Side-chain swaps in a minibinder against a Myroides sigma factor

The starting design is a 63-residue minibinder that lays two helices against a helical face of its target, a sigma-70 family RNA polymerase sigma factor from Myroides. All structures and outcomes here come from computation, not measurement.

Target sequence: MNTAKDKWITTYYNLHWDVLYQYSYNILRDQTLASDVVQDVFISIWDNYDSLAIDNAKAYLITAVKNKSLYYLKKVPFNTIQLESVYHVLTEHELLTNEEESLFKEQLLQLIYNKAQEVLPKRCLEIFNLRFYSHQSYKEIASKLAISESTVENQISKALKTLKSTLPYSLDFYFLLFYLFPTSDYYQIVM

Starting binder: MSPRLRRLTDRYLAYAIGLLRAARRAGGEERRRLYAELPEVKRRYRAAVVDPDAYDELMELMA

Here is the predicted structure of the unmutated complex.
């Protein structure tokens, strides 16, 4: 290697490869794809070096690895591994754009919706959906279904316990509820 | 990183950059041939990360 771009690549590849790999692996949970992402980033920088204005090498590399890792994550079919990966992206102290955050929030909302359809009894599911996806208060749900608020509370508590028991151990389910469904009722249900 | 993975990643990066450098200097059919090799080597690299036989085959190819 005998050019400015060759020296740049060698310096920062040797310095940051392990950190970049671990970052991508924490998103993708796939050794082959994570390794490939890191290599692709450095190859792309070499190929486009003269047209890039890189002020902070580490920040640029982290952003590039994040973007390529998230691209691959979007293409993976929904499953329990994808749910855990999306949860970690949102809860690890990483800076996401508003668009990226909104996209992953929508993915989490859909994954929780699908799990609820799988595991909740019909009536419990109806009340859960009214509360969390239609944003109705306990009073509104009780009025709509002609049942007591106490029954609504009991069905919501049952739904949350059932969902918590079926989700990956590594997820903080009550943090997810707070993050996805910004209402004050969570503390009363959890307590 | 394991020493084995480090040898693979170092060699693959150098090989891929070498192909790009050669392709920029070449023209016509040779340039197209060199660019076409990149996706093949990348596929072999992905396999080599986890498969010892693929590792040995790719290291021989890049030698």
């Amino acid at each position: 290697m005998n050019t400015a771009k060759d020296k740049w690549i060698t310096t920062y590849y040797n310095l940051h490869w392990d950190v970049l790999y671990q970052y991508s692996y924490n998103i993708l949970r796939d050794q082959t794809l994570a390794s490939d992402v890191v290599q692709d980033v450095f190859i792309s920088i070499w190929d486009n070096y003269d047209s890039l204005a890189i002020d902070n090498a580490k920040a640029y590399l982290i952003t590039a690895v994040k973007n390529k890792s998230l691209y691959y994550l979007k293409k993976v079919p929904f499953n329990t591994i994808q749910l855990e990966s999306v949860y970690h992206v949102l809860t690890e102290h990483e800076l996401l754009t508003n668009e990226e955050e909104s996209l992953f929030k929508e993915q989490l909302l859909q994954l929780i919706y699908n799990k609820a359809q799988e595991v909740l009894p019909k009536r419990c599911l109806e009340i859960f959906n009214l509360r969390f996806y239609s944003h109705q208060s306990y009073k509104e749900i009780a009025s709509k279904l002609a049942i007591s608020e106490s029954t609504v509370e009991n069905q919501i508590s049952k739904a949350l316990k059932t969902l918590k028991s079926t989700l990956p151990y590594s997820l903080d389910f009550y943090f997810l509820l707070f993050y996805l469904f910004p209402t004050s009722d969570y503390y009363q249900i959890v307590m | 990183m394991s020493p084995r993975l480090r040898r693979l990643t170092d060699r693959y990066l150098a090989y891929a950059i070498g192909l790009l450098r050669a392709a920029r200097r070449a023209g016509g059919e040779e340039r197209r041939r060199l660019y076409a090799e990149l996706p093949e080597v990348k596929r072999r690299y992905r396999a080599a990360v986890v498969d010892p036989d693929a590792y040995d085959e790719l290291m021989e190819l890049m030698a």

The binder's first helix runs across the target's Trp17, Tyr13, Ile43 and Trp46, ending with salt bridges from its own Arg21 and Arg24 to the target's Asp6 and Asp47. Its second helix covers a more polar strip, where binder Lys42 and Arg46 meet target Asp36 and Asp40. Every swap below is in the binder.

1. L13F with A16L presumably makes the binder far inferior to the starting design. In the first helix, Leu13 rests against the target's Tyr13 and Ala16 against its Ile43. Both replacements are bulkier and may crowd this patch, but the variant has no reliable placement to inspect.

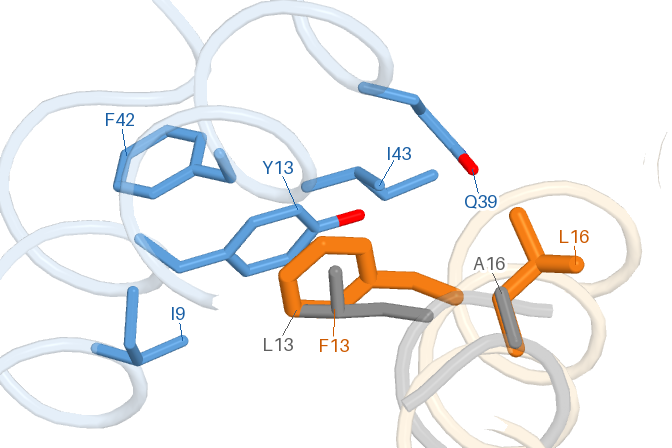
L13F and A16L near target Tyr13, Gln39 and Ile43, with old side chains in gray, new ones in orange and target residues in blue. Each close-up shows one of several predicted models, with close polar atoms joined by dashes; only those that persist from model to model count as bonds in the text.

2. Introducing L13S and A16V sharply lowers predicted affinity, again without a trustworthy pose. Serine offers little nonpolar surface to the target's Tyr13, while valine adds a branch beside its Ile43 and suits a helix less well than alanine. Either could be responsible.

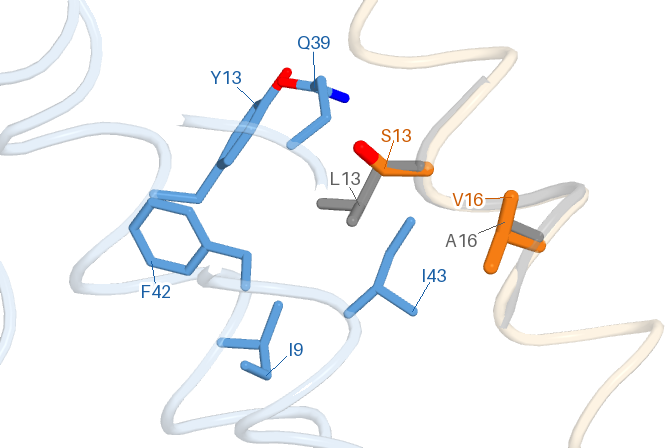
L13S and A16V laid onto the earlier pose, near target Tyr13, Phe42 and Ile43.

3. With R6T and K42R in place, predicted binding falls steeply. Binder Arg6 only grazes the target's Asn14, whereas Lys42 in the second helix bridges its Asp36 and Asp40. Arginine keeps that charge but changes its shape and reach. The variant does not dock convincingly, so the cause stays open.

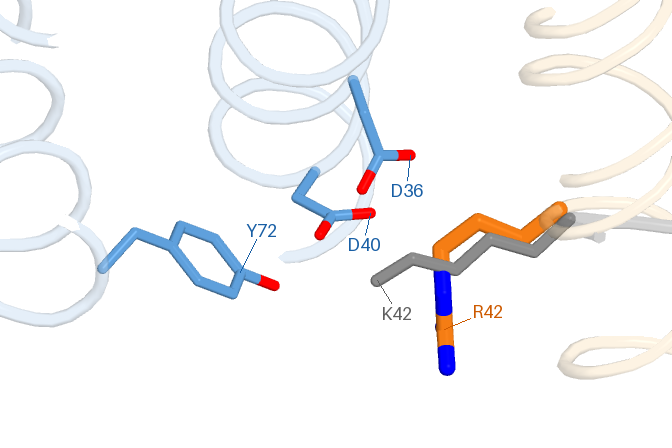
K42R laid onto the earlier pose, with target Asp36, Asp40 and Tyr72.

4. The binder carrying L13Y and R21F is predicted to underperform the starting design. It also sits elsewhere. The new tyrosine meets target Leu177 instead of Tyr13, and the phenylalanine trades Arg21's contacts with target Asp6 and Trp46 for Leu109, Tyr113, Phe132 and Tyr133. Added aromatics may favor a different nonpolar patch.

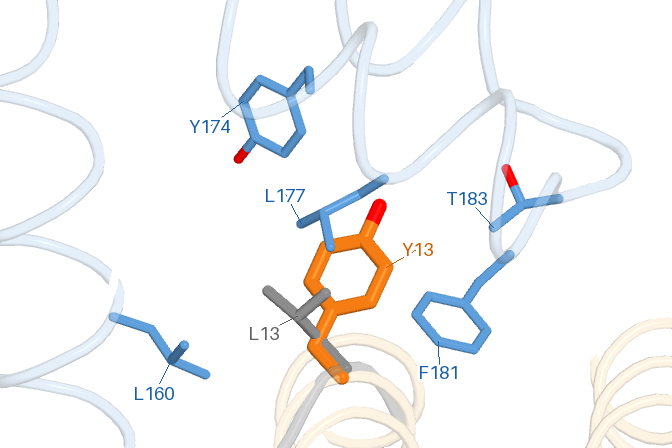
L13Y with the old binder laid onto the new pose, near target Tyr174, Leu177 and Phe181.

5. R24T with K42R comes out as strongly affinity-reducing in the prediction, and no dependable pose emerges. Threonine cannot replace Arg24's salt bridge to target Asp47. K42R has now featured in two large losses, which makes it suspect, though it has not been tried alone.

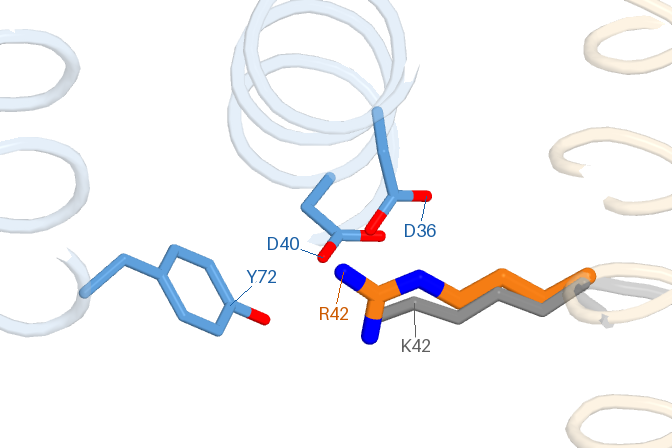
K42R laid onto the earlier pose, beside target Asp36, Asp40 and Tyr72.

6. For binding the target, M1P with P39R is predicted to be superior to the starting design. Met1, in the opening loop, touched target Trp17; proline meets both Trp17 and Tyr21, plausibly because its ring fits against aromatic faces. Nearby, binder Leu5, Arg6 and Asp10 pick up target Tyr21, Trp17 and Tyr13, respectively. Binder Arg24 loses a hydrogen bond to the backbone of target Asp47 but escapes the like charge of target Lys5.

Position 39 has no steady contact either way, although removing a proline could steady the second helix. The credit cannot be divided, and both swaps carry forward in the best design so far.

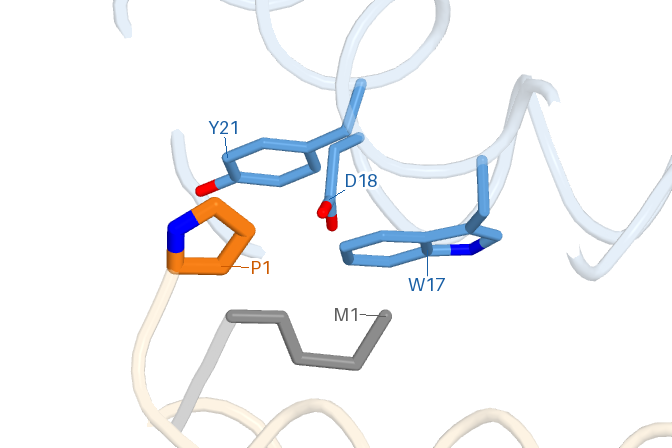
M1P beside target Trp17, Asp18 and Tyr21.

7. Introducing T9S and P52D raises predicted affinity further. Thr9, in the first helix, hydrogen-bonded to target Tyr13 through its side chain. Serine does the same and adds side-chain bonds to Trp17 and Gln39, though it loses a backbone bond to Gln39. Shedding the methyl may give the hydroxyl more freedom. Position 52, in the third helix, stays off the interface, but an indirect effect is possible. Both swaps are kept.

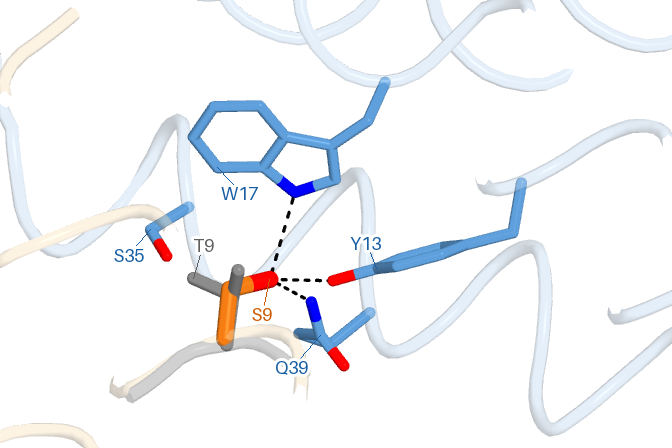
T9S among target Tyr13, Trp17, Ser35 and Gln39.

8. With R24K and D52P in place, predicted binding rises again. Lysine does what arginine did, lying against target Trp46 and pairing with Asp47, while the restored Pro52 makes no steady contact. Elsewhere, binder Leu5 reaches target Ser35 and the backbone of Ser9 regains Gln39. The binder may be seated better, but the swapped residues' own contacts do not explain the gain. This becomes the best design so far.

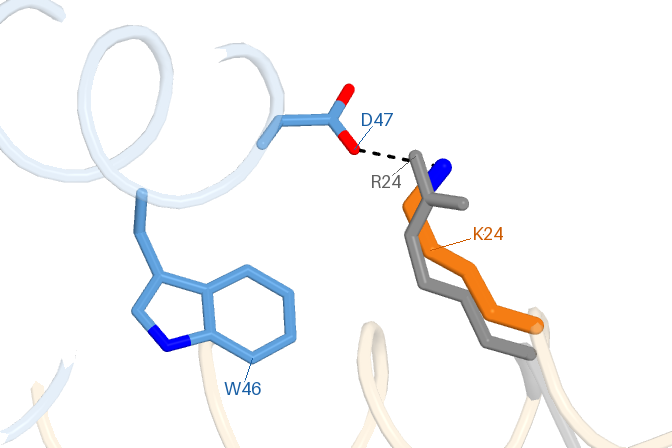
R24K beside target Trp46 and Asp47.

9. The variant with R21Q and R46Q is expected to underperform the best design so far. Gln21 still touches target Trp46 but loses the salt bridge to Asp6. Gln46 stays against target Thr32 and Asp36, with a hydrogen bond replacing the salt bridge and the link to Tyr72 gone. Since the packing survives, the missing charges are a likely cause.

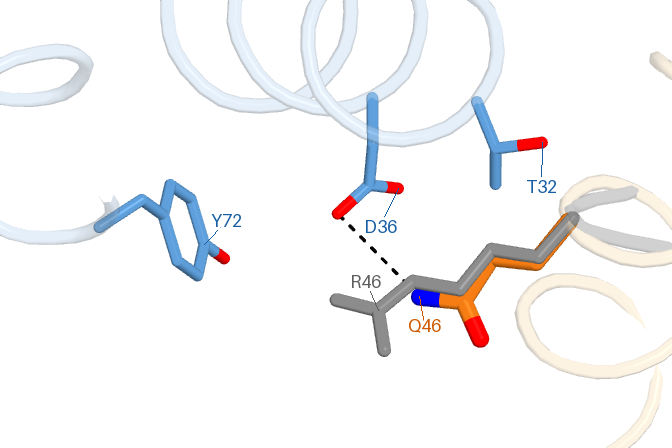
R46Q with target Thr32, Asp36 and Tyr72.

10. L13I with K24E is predicted to be strongly affinity-reducing. Isoleucine keeps leucine's partners, target Tyr13 and Ile43. Glu24 gives up the salt bridge to target Asp47 for one to Lys5, and binder Leu5, Tyr12 and Leu20 all lose contacts, although Ser9 gains hydrogen bonds. An acid near Asp47 may unseat the helix, but isoleucine's branching could contribute too.

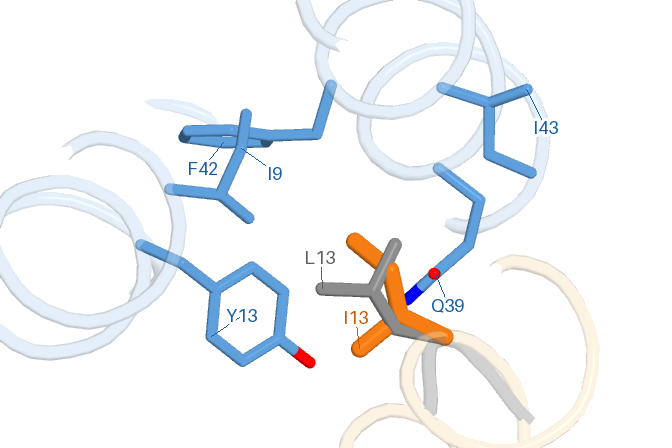
L13I among target Ile9, Tyr13, Gln39, Phe42 and Ile43.

11. D10A with Y45N presumably leaves the binder far inferior to the best design so far. Binder Asp10 hydrogen-bonded to target Tyr13, and Tyr45 lay across target Ser35 and Gln39 with its own bond to Ser35. Neither smaller replacement holds a steady contact, and the binder shifts pose, perhaps because each helix has lost an anchor.

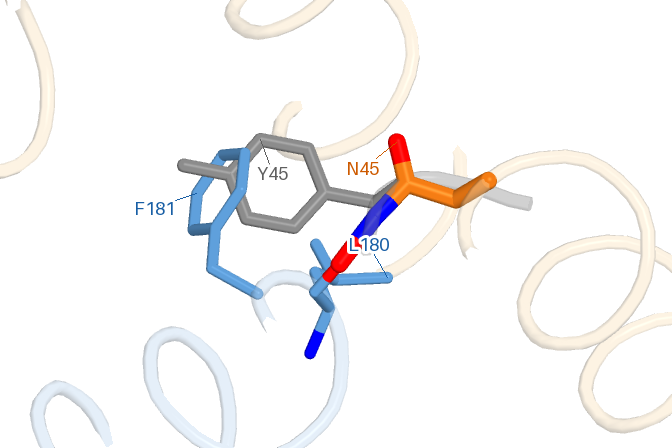
Y45N with the old binder laid onto the new pose, near target Leu180 and Phe181.

12. Introducing I17L and R46F greatly lowers predicted affinity and leaves the docking uncertain. Leucine reshapes the surface that Ile17 presented to target Trp46. Phenylalanine is the more drastic change, since it can neither pair with target Asp36 nor replace arginine's hydrogen bond to Tyr72.

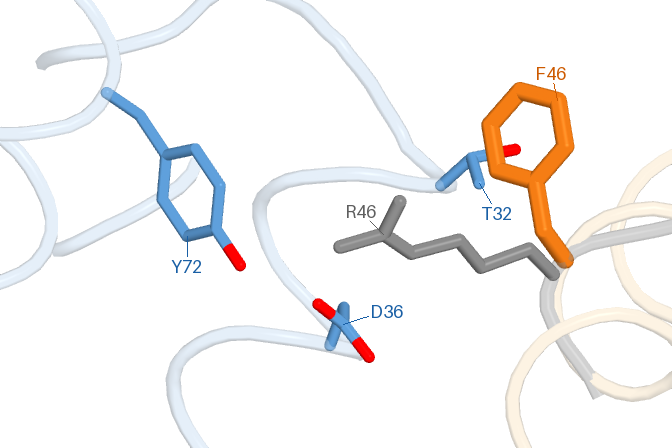
R46F laid onto the earlier pose, with target Thr32, Asp36 and Tyr72.

13. With L13V and R46K in place, predicted binding drops a long way. The shorter valine keeps target Tyr13 but touches Gln39 instead of Ile43. Lys46 retains only target Thr32, losing Asp36 and Tyr72, which suggests that charge alone cannot stand in for arginine's reach and hydrogen bonding. Binder Ser9 again gains side-chain bonds without rescuing the design.

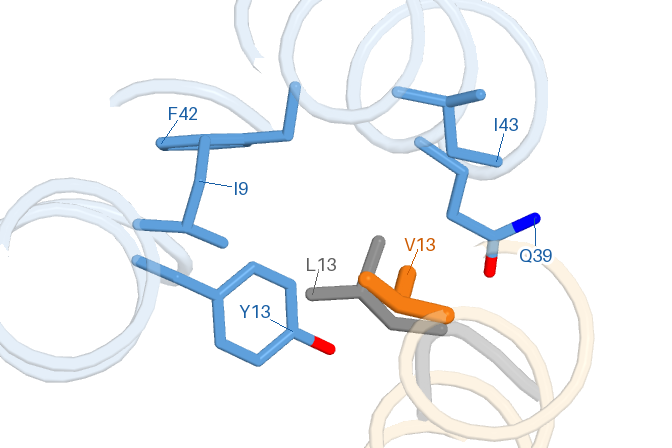
L13V among target Ile9, Tyr13, Gln39, Phe42 and Ile43.

14. The binder with I17Y and R21F is predicted to fall far short of the best design so far. Both original residues touch target Trp46, and Arg21 also pairs with Asp6. Two rings may be too much bulk here, and the charge is gone, but the pose is too uncertain to confirm either idea.

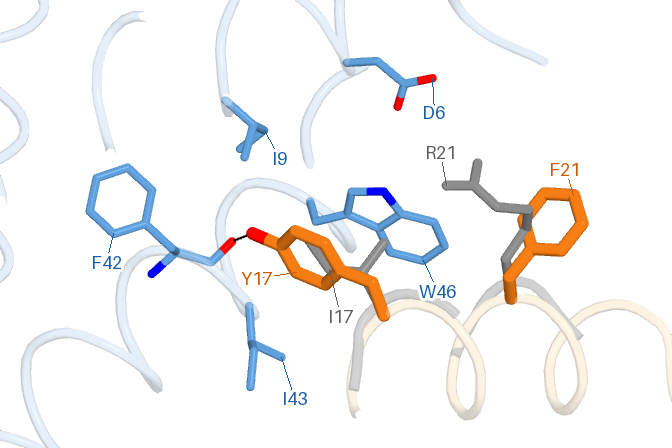
I17Y and R21F near target Asp6, Ile43 and Trp46.

15. P1M with L20A is computed to be strongly affinity-reducing. Methionine keeps target Trp17 and Tyr21 and adds Asp18. Ala20 still touches target Trp46 but no longer reaches Asp47, while binder Lys24 gains a bond to that residue's backbone. These changes hardly explain so large a loss; leucine's bulk or proline's rigidity may be missed.

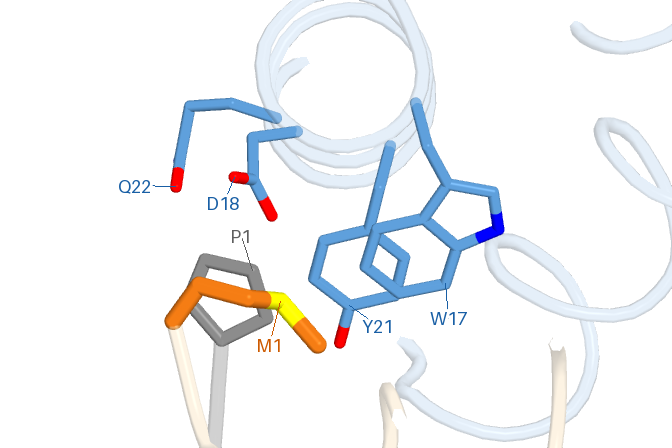
P1M beside target Trp17, Asp18, Tyr21 and Gln22.

16. L5M with D10A is expected to make the binder far inferior to the best design so far. Met5 keeps target Trp17 and Tyr21 but loses Ser35. Ala10 holds target Tyr13 through its backbone alone, and binder Tyr12 slips off target Ile43. Both variants containing D10A fare badly, hinting that the carboxylate's hydrogen bond matters.

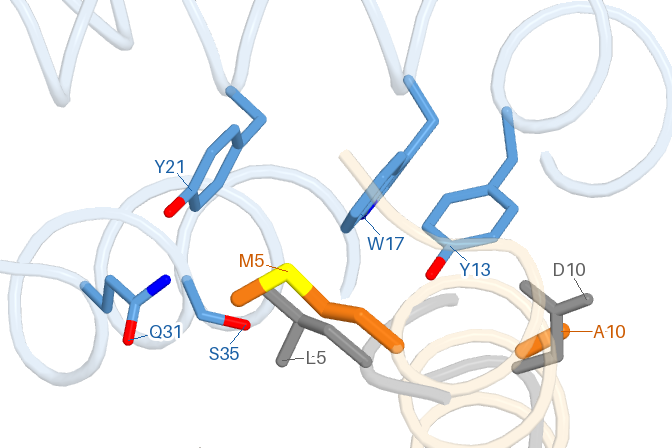
L5M and D10A near target Tyr13, Trp17, Tyr21 and Ser35.

The best design overall comes from round 8 and carries M1P, T9S, R24K and P39R. Its interface is modelled with confidence, and it is predicted to bind far better than the start.

Final binder: PSPRLRRLSDRYLAYAIGLLRAAKRAGGEERRRLYAELREVKRRYRAAVVDPDAYDELMELMA

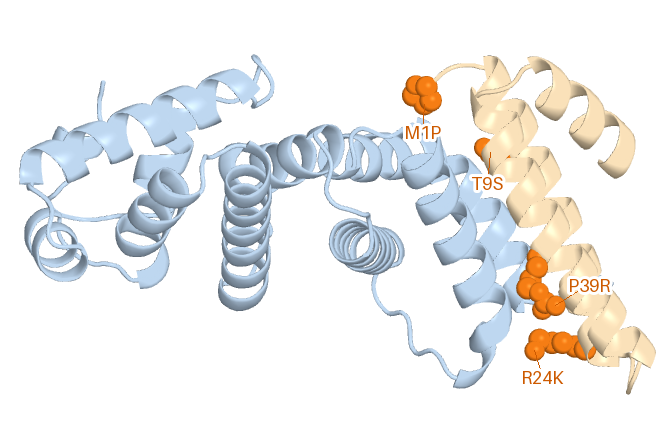
The final complex, with the target in pale blue, the binder in pale orange and side chains that differ from the start as orange spheres.

Because the swaps came in pairs, each single-position preference is an inference. Along the first helix and its opening loop, the predictions favor compact or aliphatic side chains against the target's aromatics: binder Pro1 and Leu5 at Trp17 and Tyr21, Leu13 at Tyr13 and Ile43, and Ile17 and Leu20 at Trp46. They also favor a small polar Ser9 and a hydrogen-bonding Asp10 beside target Tyr13, with the rings of binder Tyr12 and Tyr45 against target Gln39.

Around this core, the predictions favor positive charges facing the target's acids: binder Arg6 at Asp18, Arg21 at Asp6, Lys24 at Asp47, Lys42 at Asp36 and Asp40, and specifically Arg46 at Asp36 and Tyr72. They argue against neutralizing or reversing those charges, exchanging lysine and arginine at positions 42 and 46, trimming Asp10, Leu20 or Tyr45, adding aromatics at positions 17 and 21, and replacing Leu13 with anything tried here.